Interviewer: How does a nanobody grip a site where greasy strand residues lie beside charged side chains and loops? The target is a DUF6504 domain-containing protein from Bacillota, possibly just one domain of it.

Target sequence: MRLVDRPISVAAPGGRPAAFTWRGRTLTVGAVLEVWADTGEWWRGEPEKIFYRLTAAGGLYELYFEPSSAGWHLYKVYD

Starting nanobody: EVQLVESGGGLVQAGGSLGLSCSASGLTSPPVIMGWYRQAPGKQREFVARIDKGGNTNYADTVKGRFTISRDNAKNTVYLQMNSLKPEDTAVYYCSSVGLDSGMYWGQGTLVTVSS

Structure prediction before any mutation:
């Protein structure tokens, strides 16, 4: 597993992540396996985050959404 | 189709209290997380409180000790009790819900105005 934590573009019609772009490829989300909320590093002023553990293109990924900014990040990639 | 409906907003004097509720319908599975956000004019949407299925809560520092979130899992309903209200709490309050088979859904918002 690799920690990435970088902004990415996510297609989320109806609010559900459906596809995201990583290293120049658009990966279609298969299943959302787990959803949870976390503050991250609250002492640094990080906002609330909604994490998604999901499958895409035969791989396993963790994304998170920041409701305050409407931004998405790729958090972890499981090799 | 999933629909979140907030109620309880209105005008209240500083120091007063107000209770909000939000019911989720049309869900294919129970929400994992329900919460409240707020947006004042000219500002970004701000986290207020969240509660997960197990009852674990988190609050923004600006509301700790004054606001209480709770949920009724059987009714897919979340509540926000707001005490000791301040003019700075004036905002449109949005209910949120997210689950495994559904995305993050938002209500249309309910206006809370706190007069000095």
């Amino acid at each position: 597993m690799r920690l990435v934590d970088r902004p990415i573009s996510v297609a989320a019609p109806g609010g559900r992540p459906a596809a995201f772009t990583w290293r120049g490829r658009t990966l279609t989300v298969g299943a959302v396996l787990e959803v949870w909320a976390d503050t991250g590093e609250w002492w640094r002023g990080e906002p609330e985050k909604i994490f998604y553990r999901l499958t895409a293109a035969g791989g396993l990924y963790e994304l998170y959404f920041e409701p305050s900014s409407a931004g998405w990040h790729l958090y972890k990639v499981y090799d | 189709e999933v629909q979140l409906v907030e109620s309880g907003g209105g005008l209240v004097q500083a120091g007063g209290s107000l209770g909000l509720s939000c019911s989720a319908s049309g869900l294919t599975s129970p929400p994992v997380i329900m919460g409240w956000y707020r947006q004042a004019p000219g500002k970004q949407r701000e986290f207020v409180a969240r509660i997960d299925k197990g009852g674990n809560t988190n609050y923004a520092d600006t509301v700790k000790g004054r606001f209480t979130i709770s949920r009724d899992n059987a009714k897919n309903t979340v509540y926000l009790q707001m005490n000791s209200l301040k003019p700075e709490d004036t905002a449109v309050y949005y209910c949120s819900s997210v689950g495994l088979d559904s995305g993050m859904y938002w209500g249309q918002g309910t206006l809370v105005t706190v007069s000095s």

Designer: It must cover nonpolar surface while satisfying nearby polar groups. Initially, its CDR1 and CDR3 loops rest on target residues including V35, W36, I50 and F65, while CDR2 meets the target's E48. Numbering runs sequentially along each chain, without an antibody scheme. All structures and binding effects here are computed, not measured.

Interviewer: The first candidate has V32→Q in CDR1 and D101→E in CDR3. How does it fare?

Designer: It ranks higher and becomes the best design so far. Position 32 still grazes target V35, and 101 still grazes target R16. Elsewhere, binder L100 gains target V32 while binder M104 loses target I50. These shifts don't clearly explain the gain, and neither swap can be credited alone.

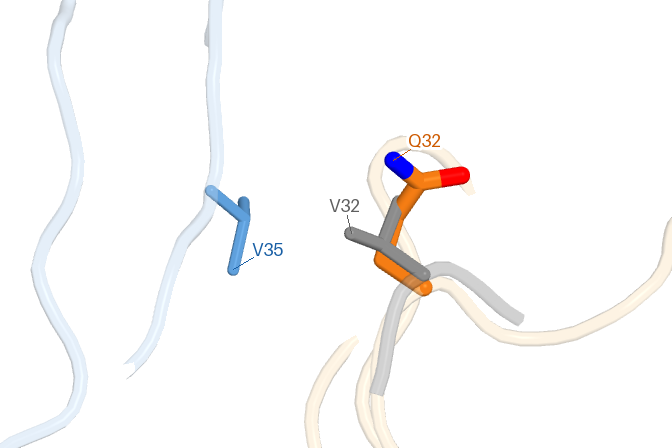
V32→Q beside target V35, with the old side chain gray, the new one orange and target residues blue. These views use one predicted model apiece and draw its polar contacts as dashes; the text follows the consensus of the predictions, so the two can differ.

Interviewer: What about I33→L in CDR1?

Designer: Predicted binding is sharply reduced. Isoleucine lies against target W36, A37 and I50, but with leucine no reliable complex emerges. The two are equally large and similarly greasy, so the position of the branch probably matters.

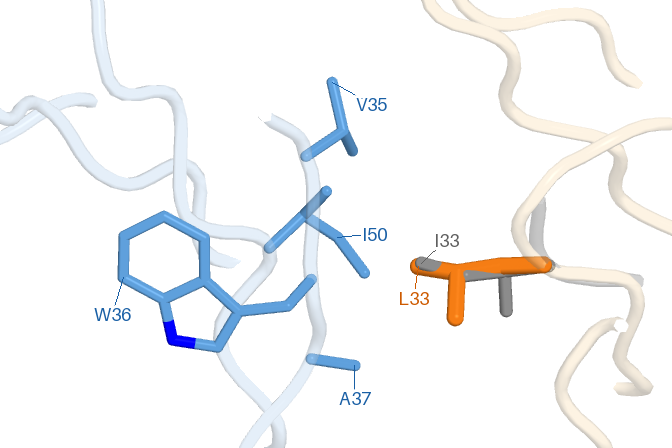
I33→L near target V35, W36, A37 and I50.

Interviewer: And R50→F in CDR2 with M104→F in CDR3?

Designer: That candidate scores below the best design so far. F50 contacts target A37 and D38, but gives up arginine's salt bridge to target E48 and hydrogen bond to the A37 backbone. Binder N58 loses E48 too. F104 adds contact with target I50, but the lost polar bonds may outweigh that.

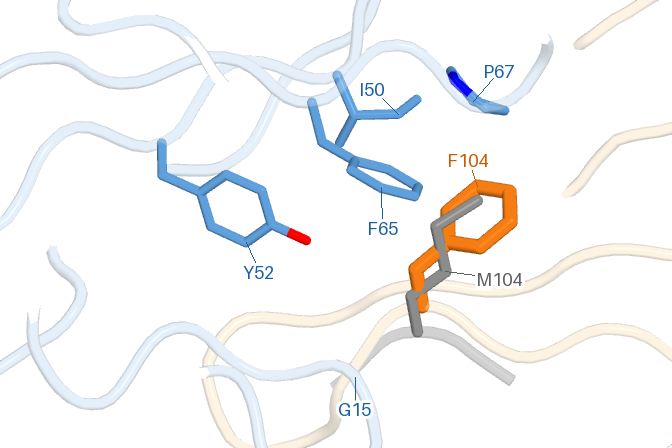
M104→F among target G15, I50, F65 and P67.

Interviewer: What does G103→F do in CDR3?

Designer: It is expected to hurt badly. The glycine skims target G14, G15 and R16, and the phenylalanine version cannot be placed with confidence. A ring may crowd that target loop, or CDR3 may need glycine's backbone freedom.

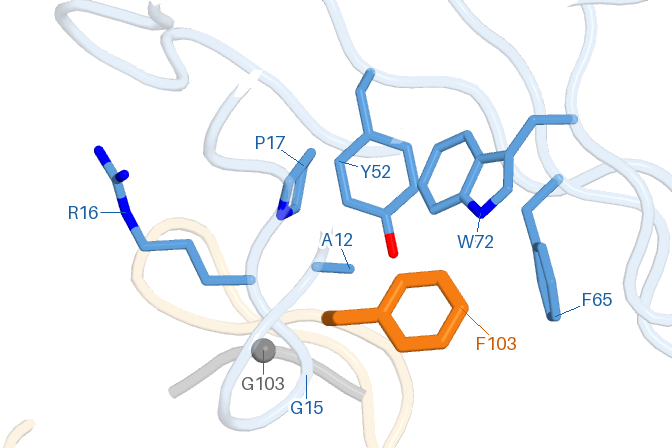
G103→F near target G15, R16, P17 and F65.

Interviewer: Suppose M104→F comes alone.

Designer: Predicted binding is improved, and the swap is kept. Position 104 retains its backbone hydrogen bond with target G15 and its packing on F65 and P67, and now reaches target I50. A rigid ring plausibly fills this nonpolar patch better than flexible methionine. Binder R45 also gains a backbone hydrogen bond to target S68. This points to R50→F as the liability in the earlier pair.

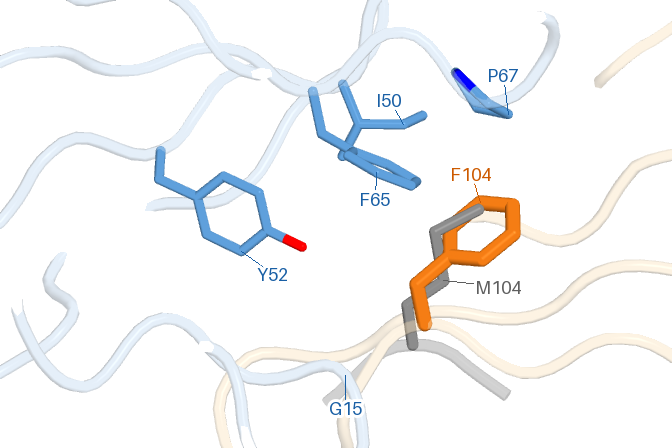
M104→F with target G15, I50, Y52, F65 and P67.

Interviewer: How about I33→P with L100→I in CDR3?

Designer: The pair ranks far lower. I33 had covered target V35, W36, A37 and I50, and L100 had packed on target E34 and V35, with a backbone hydrogen bond to R16. Now the binding arrangement is uncertain. Proline restricts the backbone at an already sensitive position, so it is my suspect, though the swaps aren't separated.

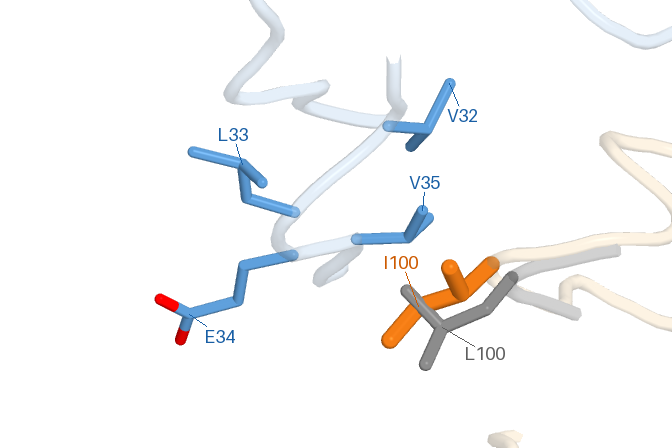
L100→I beside target V32, L33, E34 and V35.

Interviewer: What happens with N58→L in CDR2?

Designer: It scores below the best design so far. Asparagine's hydrogen bond to target E48 gives way to leucine packing on target T39. The cost could come from the missing bond or from greasy bulk in a polar spot.

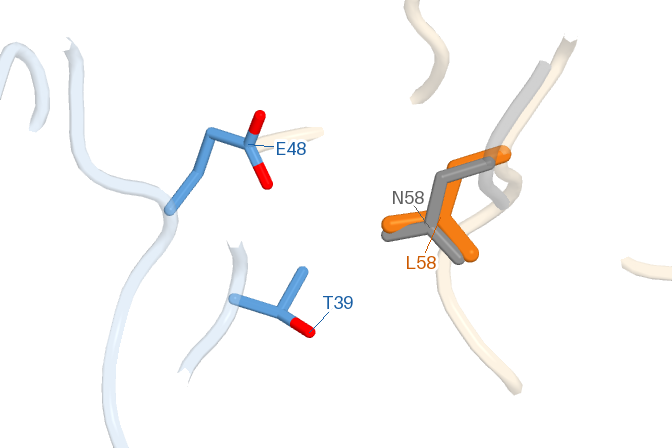
N58→L near target T39 and E48.

Interviewer: And R50→K together with F104→W?

Designer: Predicted binding is greatly reduced. No dependable model shows what replaces R50's salt bridge to target E48 or F104's nonpolar packing. Lysine keeps the charge but lacks arginine's broad hydrogen-bonding head, and tryptophan may be too large. Either could be responsible.

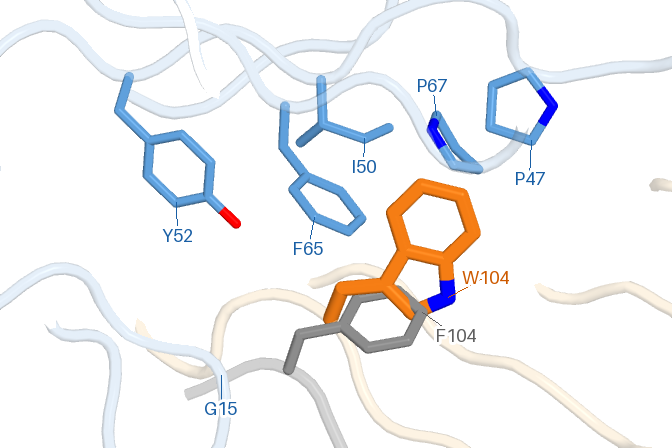
F104→W among target G15, I50, F65 and P67.

Interviewer: What about R50→G by itself?

Designer: It ranks much lower. Arginine packs on target A37 and E48 and pairs with E48's charge, whereas glycine makes no lasting contact. I infer that this long, positive side chain anchors CDR2.

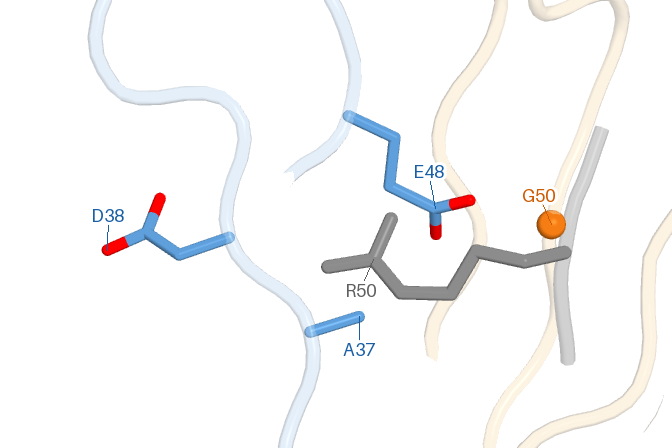
R50→G near target A37, D38 and E48.

Interviewer: How do I33→L and L100→Y fare together?

Designer: They are expected to hurt severely. Both original residues sit on the target stretch from E34 to A37, and the variant has no trustworthy placement. I33→L alone already has that effect, so this says little about tyrosine.

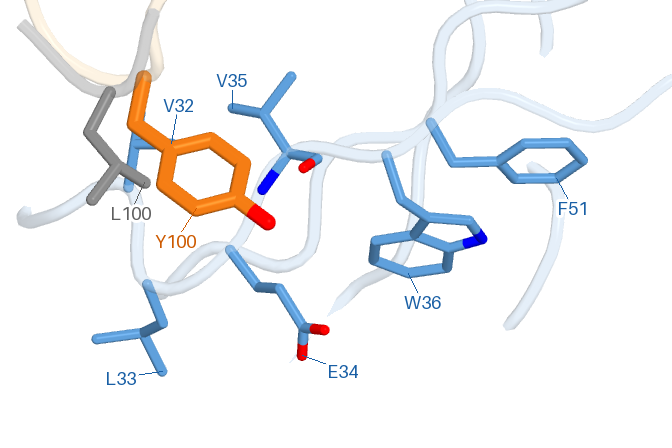
L100→Y, laid onto the earlier design's pose, near target V32, E34, V35 and F51.

Interviewer: What of G103→M with F104→W?

Designer: This candidate scores far below the best design so far. It enlarges neighboring residues where CDR3 meets the backbone of target G15, and no convincing complex results. Crowding would fit the earlier candidates with F103 or W104, but neither swap is isolated here.

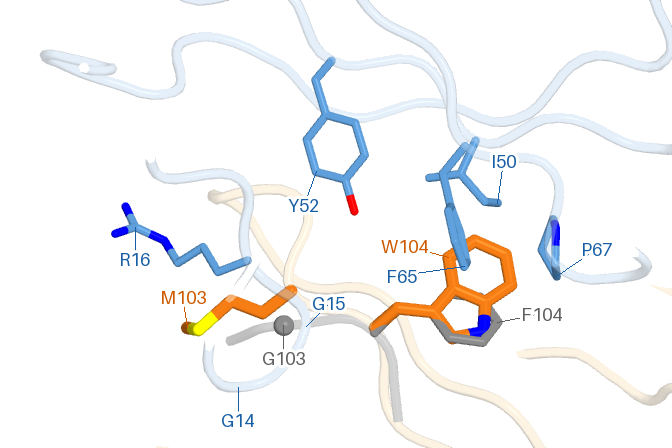
G103→M and F104→W, laid onto the earlier design's pose, near target G15, R16, I50 and F65.

Interviewer: And L100→I with Y105→T, both in CDR3?

Designer: The candidate ranks higher, and both swaps carry forward. Position 100 keeps target E34 but trades V35 for V32, and the backbone hydrogen bond to target R16 passes to binder E101. Y105 only brushed target G14, and threonine makes no persistent contact. The loop may seat better, though the credit can't be divided. I100 is evidently tolerated here, which strengthens the suspicion against proline at 33.

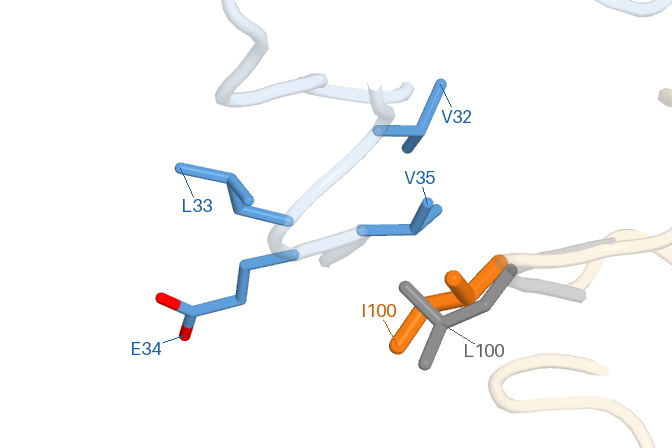
L100→I with target V32, L33, E34 and V35.

Interviewer: What does N56→S do in CDR2?

Designer: Predicted binding is essentially unchanged, so N56 stays. Neither residue holds a contact with the target, which probably explains the indifference.

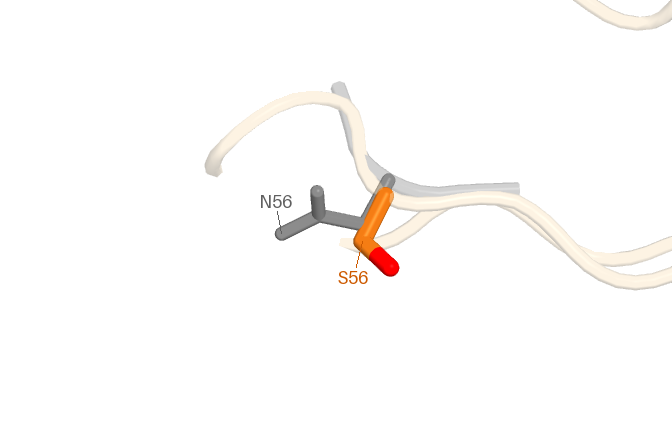
N56→S, with no target residue close enough to be drawn.

Interviewer: How about I100→Y and F104→L?

Designer: Together they rank far lower. Tyrosine lies along target L33, E34 and V35 instead of reaching V32. Leucine keeps target G15, I50 and F65 but loses P67. Hydrogen bonds from binder R45, N58 and E101 also vanish, suggesting that the pair unsettles the wider interface.

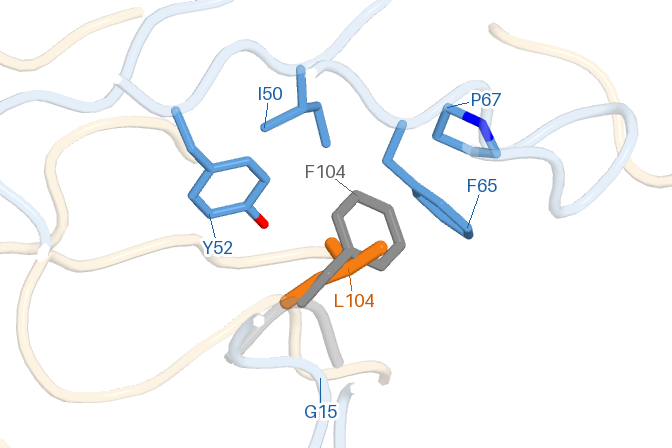
F104→L among target G15, I50, F65 and P67.

Interviewer: And N58→A?

Designer: It ranks about level, and N58 is retained. Alanine drops the hydrogen bond to target E48 and hardly reaches T39. Binder R50 gains a hydrogen bond to T39 and binder Q44 meets target S68, while E101 loses its bond to target R16. Asparagine's bond thus looks dispensable, so leucine's cost more likely came from its greasy bulk.

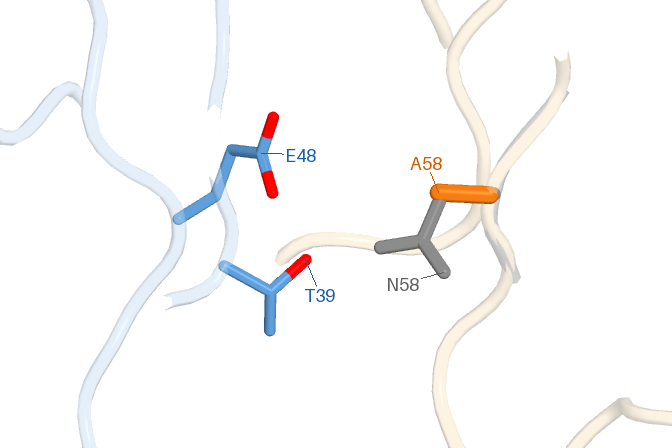
N58→A near target T39 and E48.

Interviewer: What about F104→M with T105→Y?

Designer: Restoring these starting residues is expected to hurt a great deal. Methionine keeps target G15 and F65 but loses I50 and P67, and tyrosine merely brushes target G14. Binder V98 loses target Y52, and R45 loses target S68. Thinner nonpolar packing is a plausible cause.

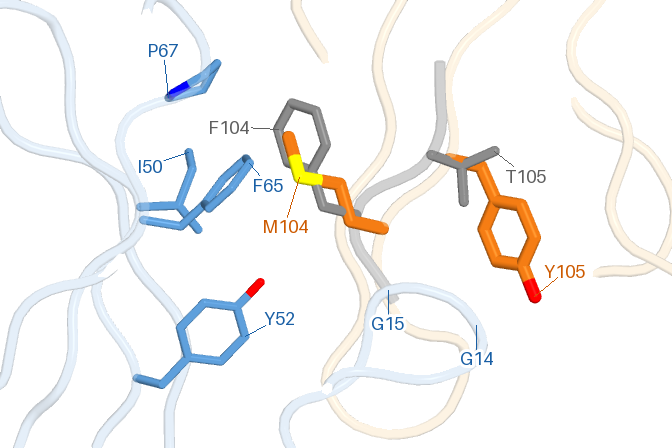
F104→M and T105→Y near target G14, G15, I50, F65 and P67.

Interviewer: And I100→L with F104→M?

Designer: Predicted binding is again much reduced. Leucine shifts from target V32 back to V35, and the backbone hydrogen bonds from binder R45 and E101 disappear. Methionine touches the same target residues as phenylalanine, so its contacts alone don't explain the drop. Still, both candidates that restore it fall steeply, consistent with the ring's shape mattering.

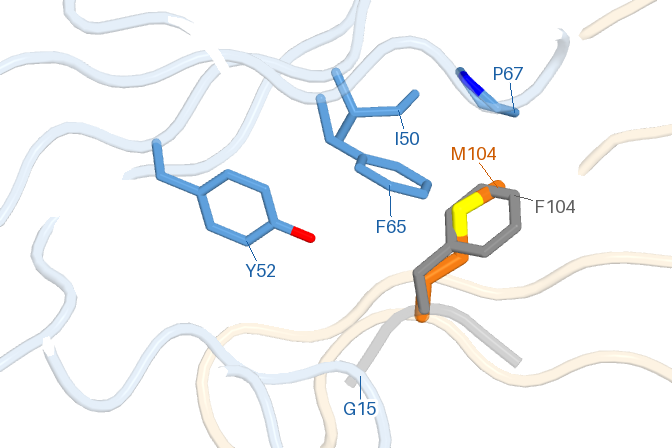
F104→M with target G15, I50, Y52, F65 and P67.

Interviewer: Which design is best overall?

Designer: The one carrying V32→Q, L100→I, D101→E, M104→F and Y105→T. It ranks far above the start, and its predicted interface is moderately confident.

Final sequence: EVQLVESGGGLVQAGGSLGLSCSASGLTSPPQIMGWYRQAPGKQREFVARIDKGGNTNYADTVKGRFTISRDNAKNTVYLQMNSLKPEDTAVYYCSSVGIESGFTWGQGTLVTVSS

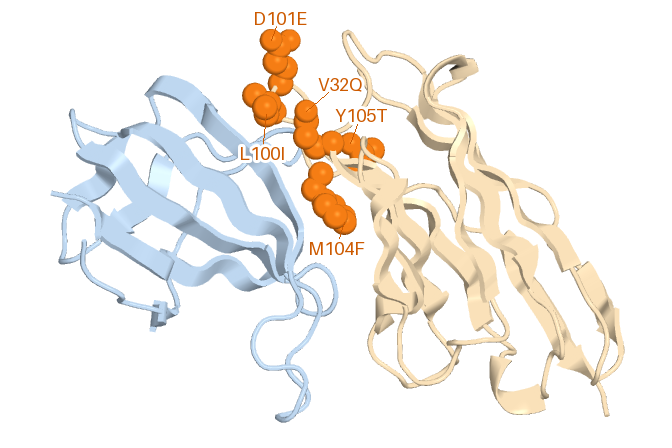
The final complex, with the target pale blue, the binder pale orange and side chains that differ from the start as orange spheres.

Interviewer: What does this target want from a binder?

Designer: The predictions favor closely fitted nonpolar side chains beside a charged anchor. That means isoleucine at binder position 33, over target V35, W36, A37 and I50; phenylalanine at 104, against target I50, F65 and P67; and arginine at 50, paired with target E48. Binder V98 and I100 extend the packing across the strands, while framework Y37 and W106 meet target P67 and F47 meets E48. Backbone hydrogen bonds to target G15, R16 and S68 line the edges.

They also favor glycine at 103 and a small or polar residue at 58, while 56 tolerates serine. They disfavor stripping the charge from 50, adding bulk at 103, or replacing F104, though its replacements all came paired with other swaps. Even the modest step from isoleucine to leucine at 33 is one to avoid.